Side-chain swaps in a minibinder against a Bacillaceae methyltransferase

The target is an S-adenosylmethionine (SAM)-dependent methyltransferase from Bacillaceae, possibly one domain of a larger protein. The site is an exposed beta strand with the helices and loops around it. Every structure and outcome described here is a prediction from a structural model, unverified by measurement.

Target sequence: MTQKARDTFGPNANAYVTSKNHAKGEDLELLKALISNSEAKTALDIATGAGHAAKTIAPYVQNVIAVDVTPEMLAAAQNVAATNRLTNIEFVEATAEKLPFSAFAFDLAVCRIAAHHFDEVSAFLREAYRVLKEGGRLYLLDNVALEEDALDRFYNKLETYRDPSHVRAYKKSEWLKMAEEAGFTVKQLHTFCKQFDFHDWTARVQLNEAKKRDLGKWMLAAGEREKQAYAIKEVDGAVSTFCGQSILLELEKN

Starting binder, 64 residues: SIEKYFKKLSKKFGKDDEESKEVIALFMQLYKNGLRPRLYKVEEKKGNIITLVPVTEKEIKELE

A model of the two together, with the target as the first chain:
Amino acid sequence: MTQKARDTFGPNANAYVTSKNHAKGEDLELLKALISNSEAKTALDIATGAGHAAKTIAPYVQNVIAVDVTPEMLAAAQNVAATNRLTNIEFVEATAEKLPFSAFAFDLAVCRIAAHHFDEVSAFLREAYRVLKEGGRLYLLDNVALEEDALDRFYNKLETYRDPSHVRAYKKSEWLKMAEEAGFTVKQLHTFCKQFDFHDWTARVQLNEAKKRDLGKWMLAAGEREKQAYAIKEVDGAVSTFCGQSILLELEKN
Amino acid sequence: SIEKYFKKLSKKFGKDDEESKEVIALFMQLYKNGLRPRLYKVEEKKGNIITLVPVTEKEIKELE
């Protein structure tokens, strides 16, 4: 029973194999479903990156402010908005830990696949709480570590080796605790399995071939627990795919 | 005991599907290790997505 329960929160190889195509991009579809009937007028996309979350929410609100620390990312996001003929998105250079907005300014906020880069996640959560109106919602989407400490350490080491800007992927239990400490009421936690193609995943950060080989060797040398929990698959002596968990956490300011 | 408590929780919120049983077993394991995370139950599973919702204070009092 205990091992089966751990497999439910880890990548369950049997269940996720039959559904893996639904996991790719399902986070944005879930976000869309959650906000499509909202009465929200003003929305904030925190650490917008290429602007995909802002693009997803823009049709359902009056205006979106999308923030990021990187001018190059803001330019990319502005291009995405222009290509999709979205005219209600304003782009602002800001950190998640110190937002240049008044308290009670937004009906909803989103932070997608960014928080594992934040130096001070507690500051981010306090700022998100501050800028939301009463009854406003924060939708947090991110990859998470598994709950067992050894699996948590393994995942964070794997991500840090791949991407030096990686700070921490938190456990689901840690996110729930931090959100409540910031004052949010937790409404729902959606978890889903996410498959990574090792070649695409390393190429996205331009990992050099020597480091890619070293990382792959380290992953293949992992114990059976890690290999099973992360569904590490080998083809021709190299890592092919692996899986992890991600979440959408729906939080409310009361 | 922890096992008795989680048997009650399983009877009240558990469904016969493997995902519900695995959620309950995970929280039981966390409790055995001295951790007291907020309890969650499976509301729904669609494809590769499992929706967890908090167990309410009322629901917890009904177990106690």
């Amino acid at each position: 029973m205990t091992q089966k329960a751990r497999d439910t929160f880890g990548p369950n190889a049997n269940a996720y194999v039959t559904s893996k195509n639904h996991a790719k991009g399902e986070d944005l579809e879930l976000l869309k479903a959650l906000i499509s009937n909202s009465e929200a007028k003003t929305a904030l996309d925190i650490a917008t990156g290429a602007g995909h979350a802002a693009k997803t929410i823009a049709p359902y609100v009056q205006n979106v402010i999308a923030v990021d620390v990187t001018p190059e990312m803001l330019a990319a996001a502005q291009n995405v908005a222009a290509t999709n003929r979205l005219t209600n998105i304003e782009f602002v250079e800001a950190t998640a830990e110190k937002l240049p907005f008044s308290a009670f300014a937004f009906d909803l906020a989103v932070c997608r696949i960014a928080a594992h880069h934040f130096d001070e996640v507690s500051a981010f959560l306090r700022e998100a709480y501050r800028v939301l109106k009463e009854g406003g919602r924060l939708y947090l989407l991110d990859n998470v570590a598994l709950e067992e400490d050894a699996l948590d350490r393994f995942y964070n080491k794997l991500e840090t080796y791949r991407d030096p800007s990686h700070v921490r992927a938190y456990k689901k239990s840690e996110w729930l605790k931090m959100a409540e400490e910031a004052g949010f009421t937790v409404k729902q936690l959606h978890t889903f399995c996410k498959q990574f193609d090792f070649h695409d995943w390393t190429a996205r950060v331009q990992l050099n071939e020597a480091k890619k080989r070293d990382l792959g060797k380290w992953m293949l040398a992992a114990g059976e627990r890690e290999k099973q929990a992360y569904a590490i698959k080998e083809v021709d002596g190299a890592v092919s795919t692996f899986c992890g968990q991600s979440i959408l956490l729906e939080l409310e300011k009361n | 005991s922890i096992e008795k408590y989680f048997k009650k929780l399983s009877k009240k919120f558990g469904k016969d599907d493997e995902e519900s049983k695995e959620v309950i077993a995970l929280f039981m394991q966390l409790y055995k290790n001295g951790l007291r995370p907020r309890l969650y139950k499976v509301e729904e599973k669609k494809g590769n997505i499992i929706t967890l919702v908090p167990v309410t204070e009322k629901e917890i009092k009904e177990l106690e």

The starting binder lays its second strand along the target's, with backbone hydrogen bonds from binder I50 and L52 to target T191 and L189. Binder N48, I49, T51 and V53 rest against target C193, F192, H190 and Q188, respectively. Nearby, binder Y40 touches target V186, and binder R38 forms a salt bridge with target E180. Each design below makes swaps in the best binder so far, called the reference, and is compared with it.

Swapping N to M at position 33 and Y to I at position 40 is expected to raise affinity for the target greatly. In the binder's second helix, N33 has no steady partner, whereas the longer, nonpolar M33 lies against target S173 and K177. In the first strand, I40 gives up the tyrosine's contact with target V186 and only grazes L176. The pose shifts, so that binder E18 forms a salt bridge with target R225 and binder E22 meets target L146 and E147. The new seating may explain the gain, though neither swap can be credited alone. This design becomes the reference.

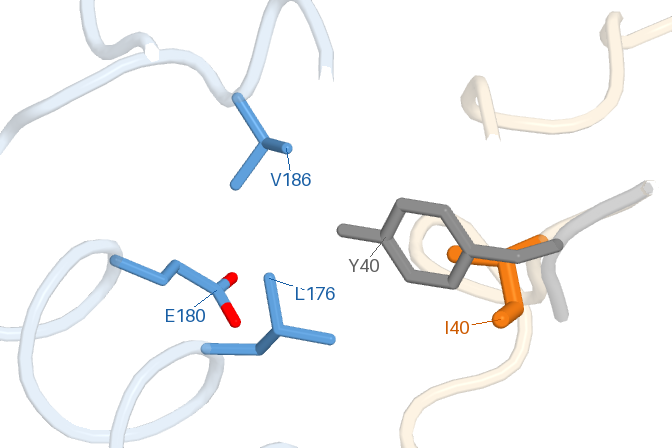
Y to I at binder position 40 near target L176, E180 and V186, with the old side chain gray, the new one orange and target residues blue. Each close-up shows one of several predicted models, with close polar atoms joined by dashes; a bond that most other predictions lack is treated as absent in the text.

Introducing N to R at position 48 and I to S at position 49 sharply lowers predicted affinity. Binder N48, in the loop before the second strand, hydrogen-bonds to target E26 and the backbone of C193 and also touches F192, while arginine only rests against C193. Serine trades the nonpolar contact between binder I49 and target L30 for a hydrogen bond to the target's T191 backbone. That bond and a few new contacts elsewhere apparently fail to make up for the losses, and neither swap is kept.

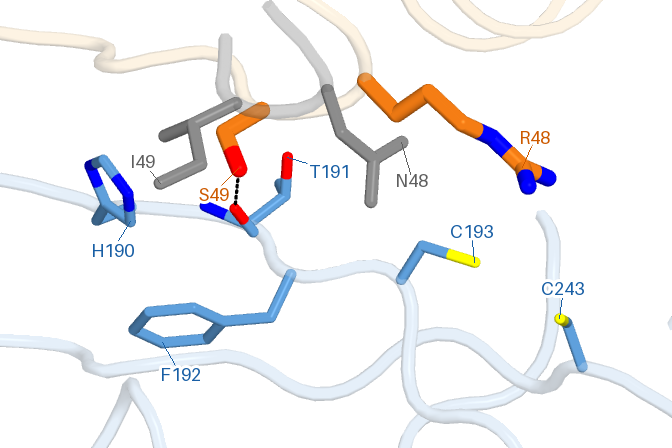
N to R at position 48 and I to S at position 49, with the old binder laid onto the new pose near target H190, T191, F192 and C193.

With E to S at position 22 and M to N at position 33, computed affinity falls steeply. From the second helix, binder E22 lies against target L146 and E147, hydrogen-bonds to the E147 backbone and forms a salt bridge with target K172. Serine avoids the like charge of E147 and hydrogen-bonds to target K172 and Q245, but loses the salt bridge and the loop contacts. Restoring binder N33 also removes the methionine's contacts with target S173 and K177. Either loss could matter, and the reference stands.

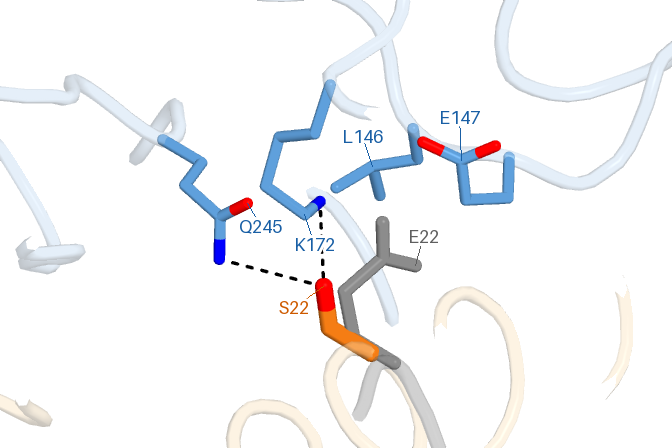
E to S at position 22, with target L146, E147, K172 and Q245.

Swapping K to L at position 15 and R to L at position 38 leaves a binder that is predicted to be stronger. Both positions are in loops, and position 15 has no lasting target contact with either residue. Binder L38 gives up the arginine's salt bridge and settles against target L176, E180 and V186, while binder M33 slips off target K177. Leucine plausibly suits this partly nonpolar patch, although the swap at position 15 may contribute. Both are carried into the new reference.

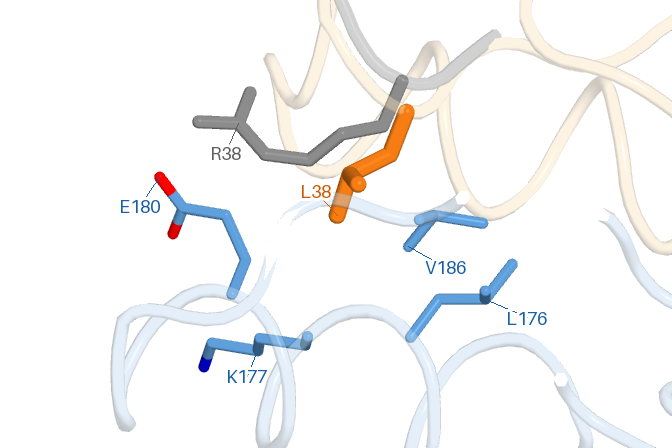
R to L at position 38, with target L176, K177, E180 and V186.

With I to H at position 50 and T to Y at position 51, the modelled association seems to deteriorate badly. Both sit in the binder's pairing strand. H50 only skims the target, without the backbone hydrogen bond that I50 makes to target T191. Binder Y51 still touches target H190 but lacks the threonine's hydrogen bond to it. Isoleucine and threonine are beta-branched and favor strands, so replacing both may loosen the pairing. The swaps are dropped.

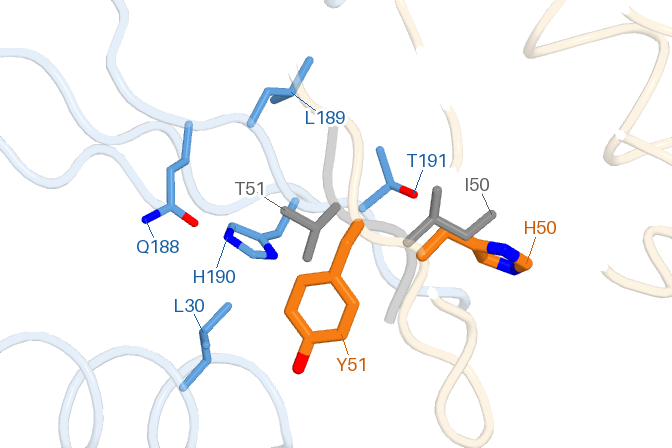
I to H at position 50 and T to Y at position 51, with target L30, Q188, L189, H190 and T191.

Swapping I to Q at position 40 is expected to raise affinity. In the reference, binder I40 has no steady hold on the target, whereas glutamine reaches from the first strand to target L176. Binder M33 also regains target K177, and binder T51 picks up target Q188. The longer, more flexible side chain may let the two surfaces fit more closely. This design becomes the reference.

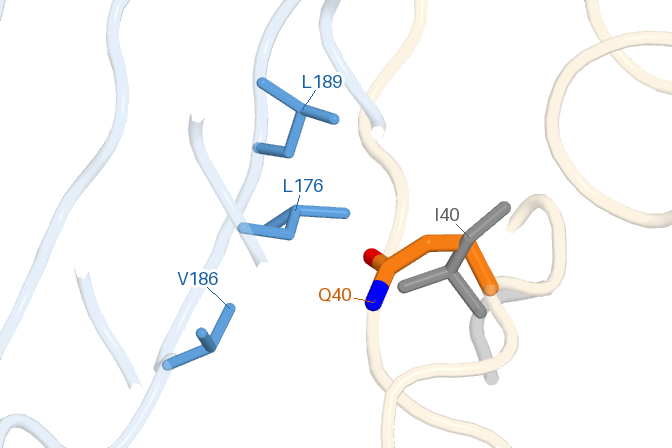
I to Q at position 40, with target L176, V186 and L189.

Introducing E to V at position 43 and L to V at position 63 keeps predicted affinity about the same. Binder E43, in the first strand, only brushes target Q188, and valine makes no steady contact there. Position 63, in the third helix, is off the interface with either residue. Little is lost or gained, and the reference is unchanged.

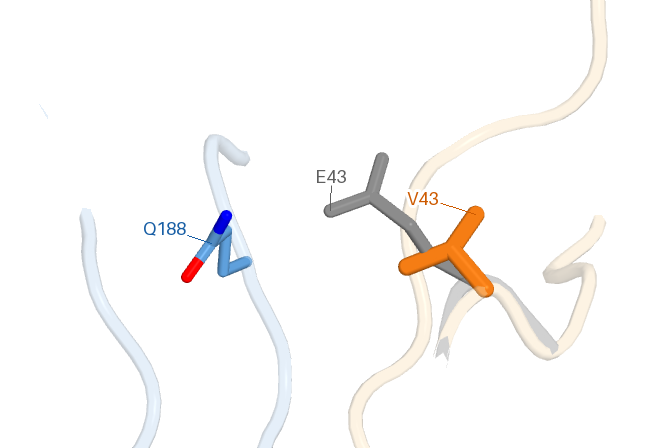
E to V at position 43, with target Q188.

With F to N at position 27 and L to V at position 63, computed affinity falls a long way. Neither position holds the target before or after, yet the interface rearranges. Binder L38 loses target E180 and gains L189, binder Q40 leaves target L176, and binder L35 and V53 make new contacts. Replacing an aromatic ring in the second helix with a small polar group may disturb the binder's own packing, but this design cannot separate the two swaps. Neither is kept.

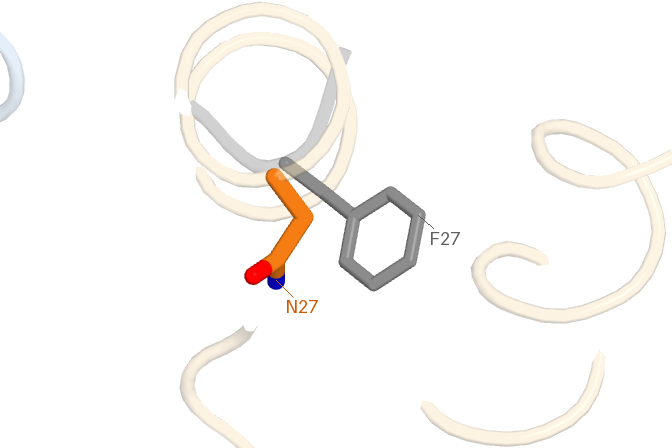
F to N at position 27, with no target residue close enough to be drawn.

Swapping F to N at position 27 alone leaves a binder that is predicted to be weaker. The position again has no steady target contact, but binder Q29, L38 and Q40 lose target S173, E180 and L176, respectively. This suggests that F27 supports the binding face from within the fold. The drop is smaller than with the swap at position 63 added, a difference the contacts do not clearly explain. The reference keeps F27.

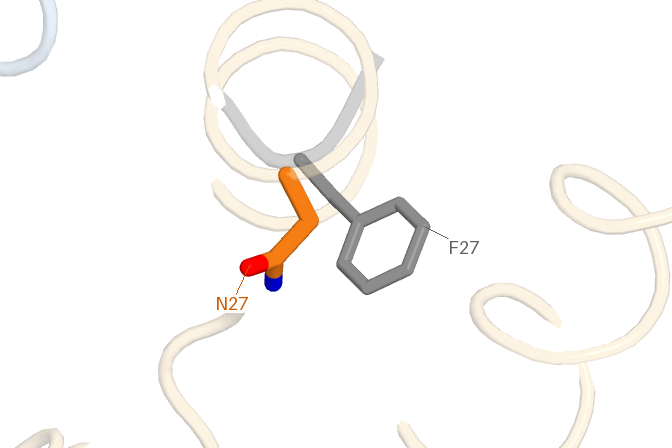
F to N at position 27 as a single swap, with no target residue near enough to show.

With E to D at position 43 and I to L at position 50, the modelled association seems to deteriorate. Binder D43 loses a marginal contact with target Q188, while binder L50 keeps the backbone hydrogen bond to target T191. Farther off, binder L38 moves from target E180 to L189, and binder Q40 leaves target L176. The local contacts do not explain the result, though losing beta-branching at position 50 could alter how the strand sits. The reference stands.

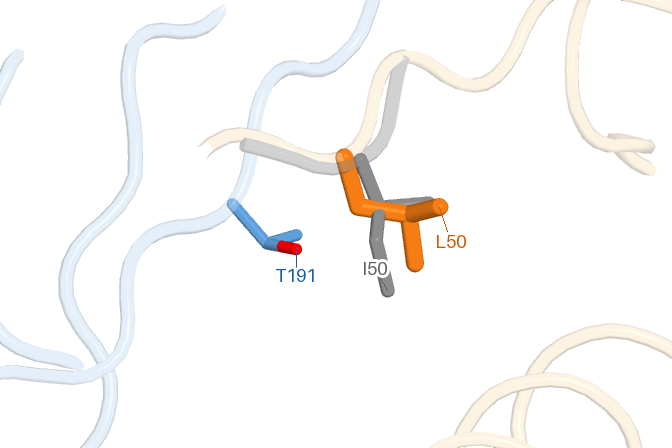
I to L at position 50, with target T191.

Swapping Q to T at position 29 and I to D at position 49 is expected to lower affinity greatly. In the reference, binder Q29 in the second helix touches target S173, and binder I49 lies against target L30. The variant cannot be placed reliably on the target, so its contacts are unknown. A charge beside a leucine is a plausible cost, but the shorter side chain at position 29 may also matter. Both swaps are dropped.

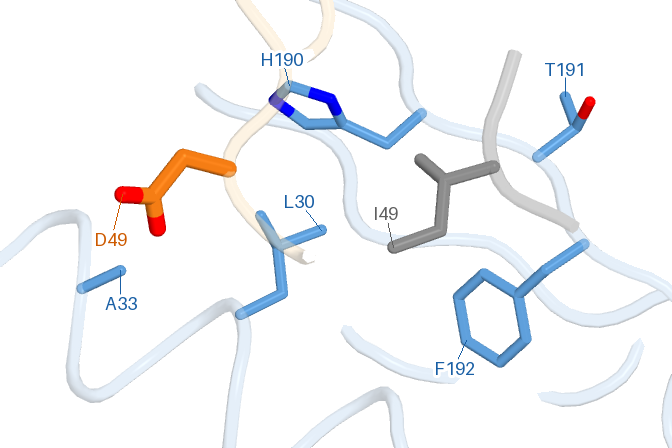
I to D at position 49, with the variant laid onto the reference pose near target L30, A33, H190, T191 and F192.

Introducing V to A at position 55 keeps predicted affinity roughly where it is. This residue sits in the loop after the binder's second strand and has no steady target contact in either form, which fits the lack of effect. The reference retains V55.

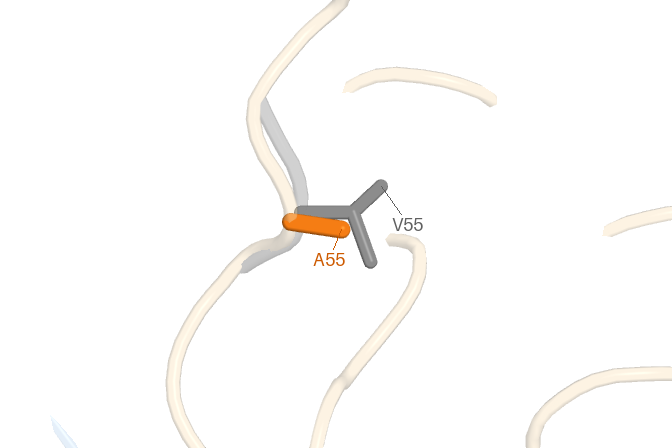
V to A at position 55, with no target residue close enough to be drawn.

With L to F at position 26 and L to Q at position 38, computed affinity falls sharply. In the second helix, binder L26 touches target E147, K172 and S173, and phenylalanine extends this to L176 and L189. Binder Q38 touches only target V186, losing the leucine's contacts with L176 and E180. Binder A25 and T51 also come away from target E147 and Q188. The ring may wedge the surfaces apart, the polar amide may suit its patch poorly, or both. Neither swap is kept.

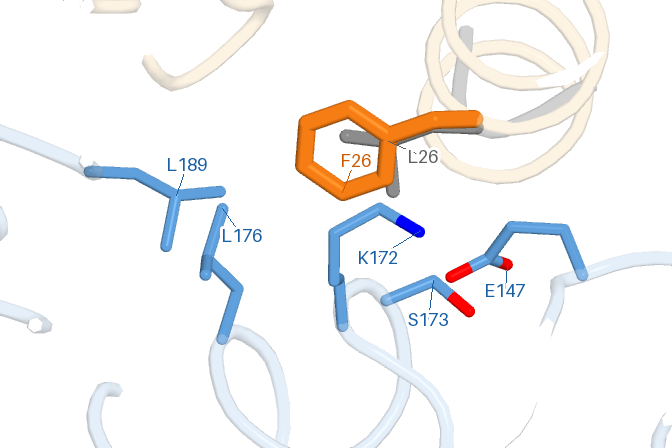
L to F at position 26, with target E147, K172, S173, L176 and L189.

Swapping A to Y at position 25 and E to P at position 43 leaves a binder that is predicted to be much weaker. Binder A25, in the second helix, fits against target E147, whereas the bulky tyrosine meets E148 instead. Binder P43 has no steady target contact, and binder Q29 and Q40 lose target S173 and L176. Tyrosine may displace the helix, and proline, which lacks a backbone NH, may disrupt the first strand. The reference is unchanged.

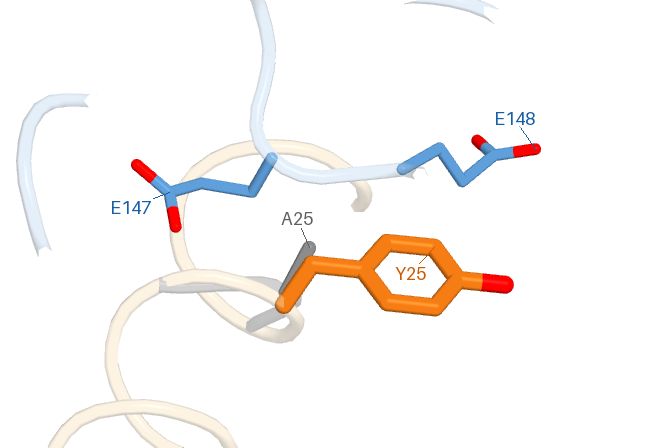
A to Y at position 25, with target E147 and E148.

With L to K at position 38, the modelled association seems to deteriorate. The lysine in this binder loop touches target E180 and V186, but it loses L176 and forms no salt bridge. Together with the arginine and glutamine variants, this single swap suggests that a nonpolar side chain serves better here than a charged or polar one, despite the nearby glutamate. The reference keeps L38.

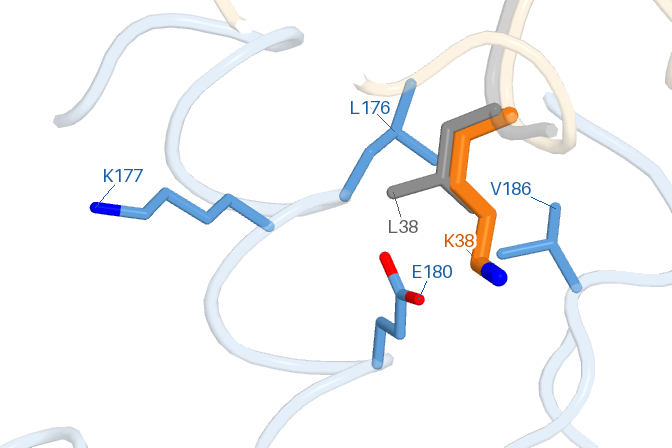
L to K at position 38, with target L176, K177, E180 and V186.

The best design overall carries K to L at position 15, N to M at position 33, R to L at position 38 and Y to Q at position 40. It is predicted to bind far better than the start, and its interface is modelled with confidence.

Final binder: SIEKYFKKLSKKFGLDDEESKEVIALFMQLYKMGLRPLLQKVEEKKGNIITLVPVTEKEIKELE

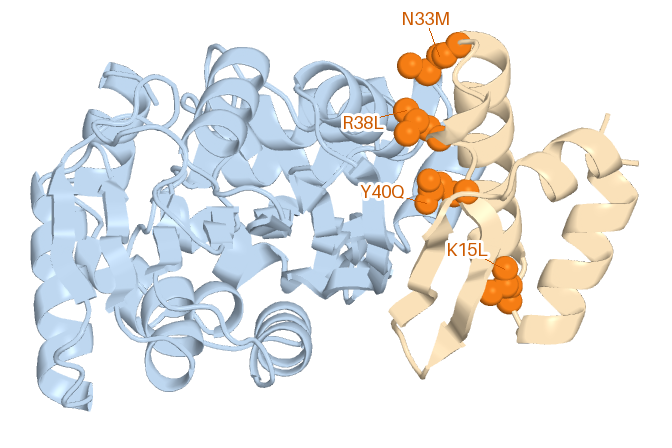
The whole final complex, with the target pale blue, the binder pale orange and the side chains that differ from the start as orange spheres.

The predictions favor a binder that pairs a strand with target L189 to T191 through positions 50 to 52, with beta-branched I50 and T51. Just before them, they favor a hydrogen-bonding N48 for target E26 and C193 and a nonpolar I49 for target L30. Against the target helix spanning K172 to E180, the preferred binder residues are L26, M33 and L38 for nonpolar contact and Q40 for reach, alongside Q29, L30 and L35. Acidic E18 and E22 in the binder meet target R225 and K172, a small A25 fits beside target E147, and binder F27 appears to brace the fold.

The predictions disfavor lysine at binder position 38 and asparagine at 27, each tested alone. Paired swaps argue less directly against polar residues at 49, bulky rings at 25, 26 or 51, proline in the first strand, and replacing E22, N48 or I50.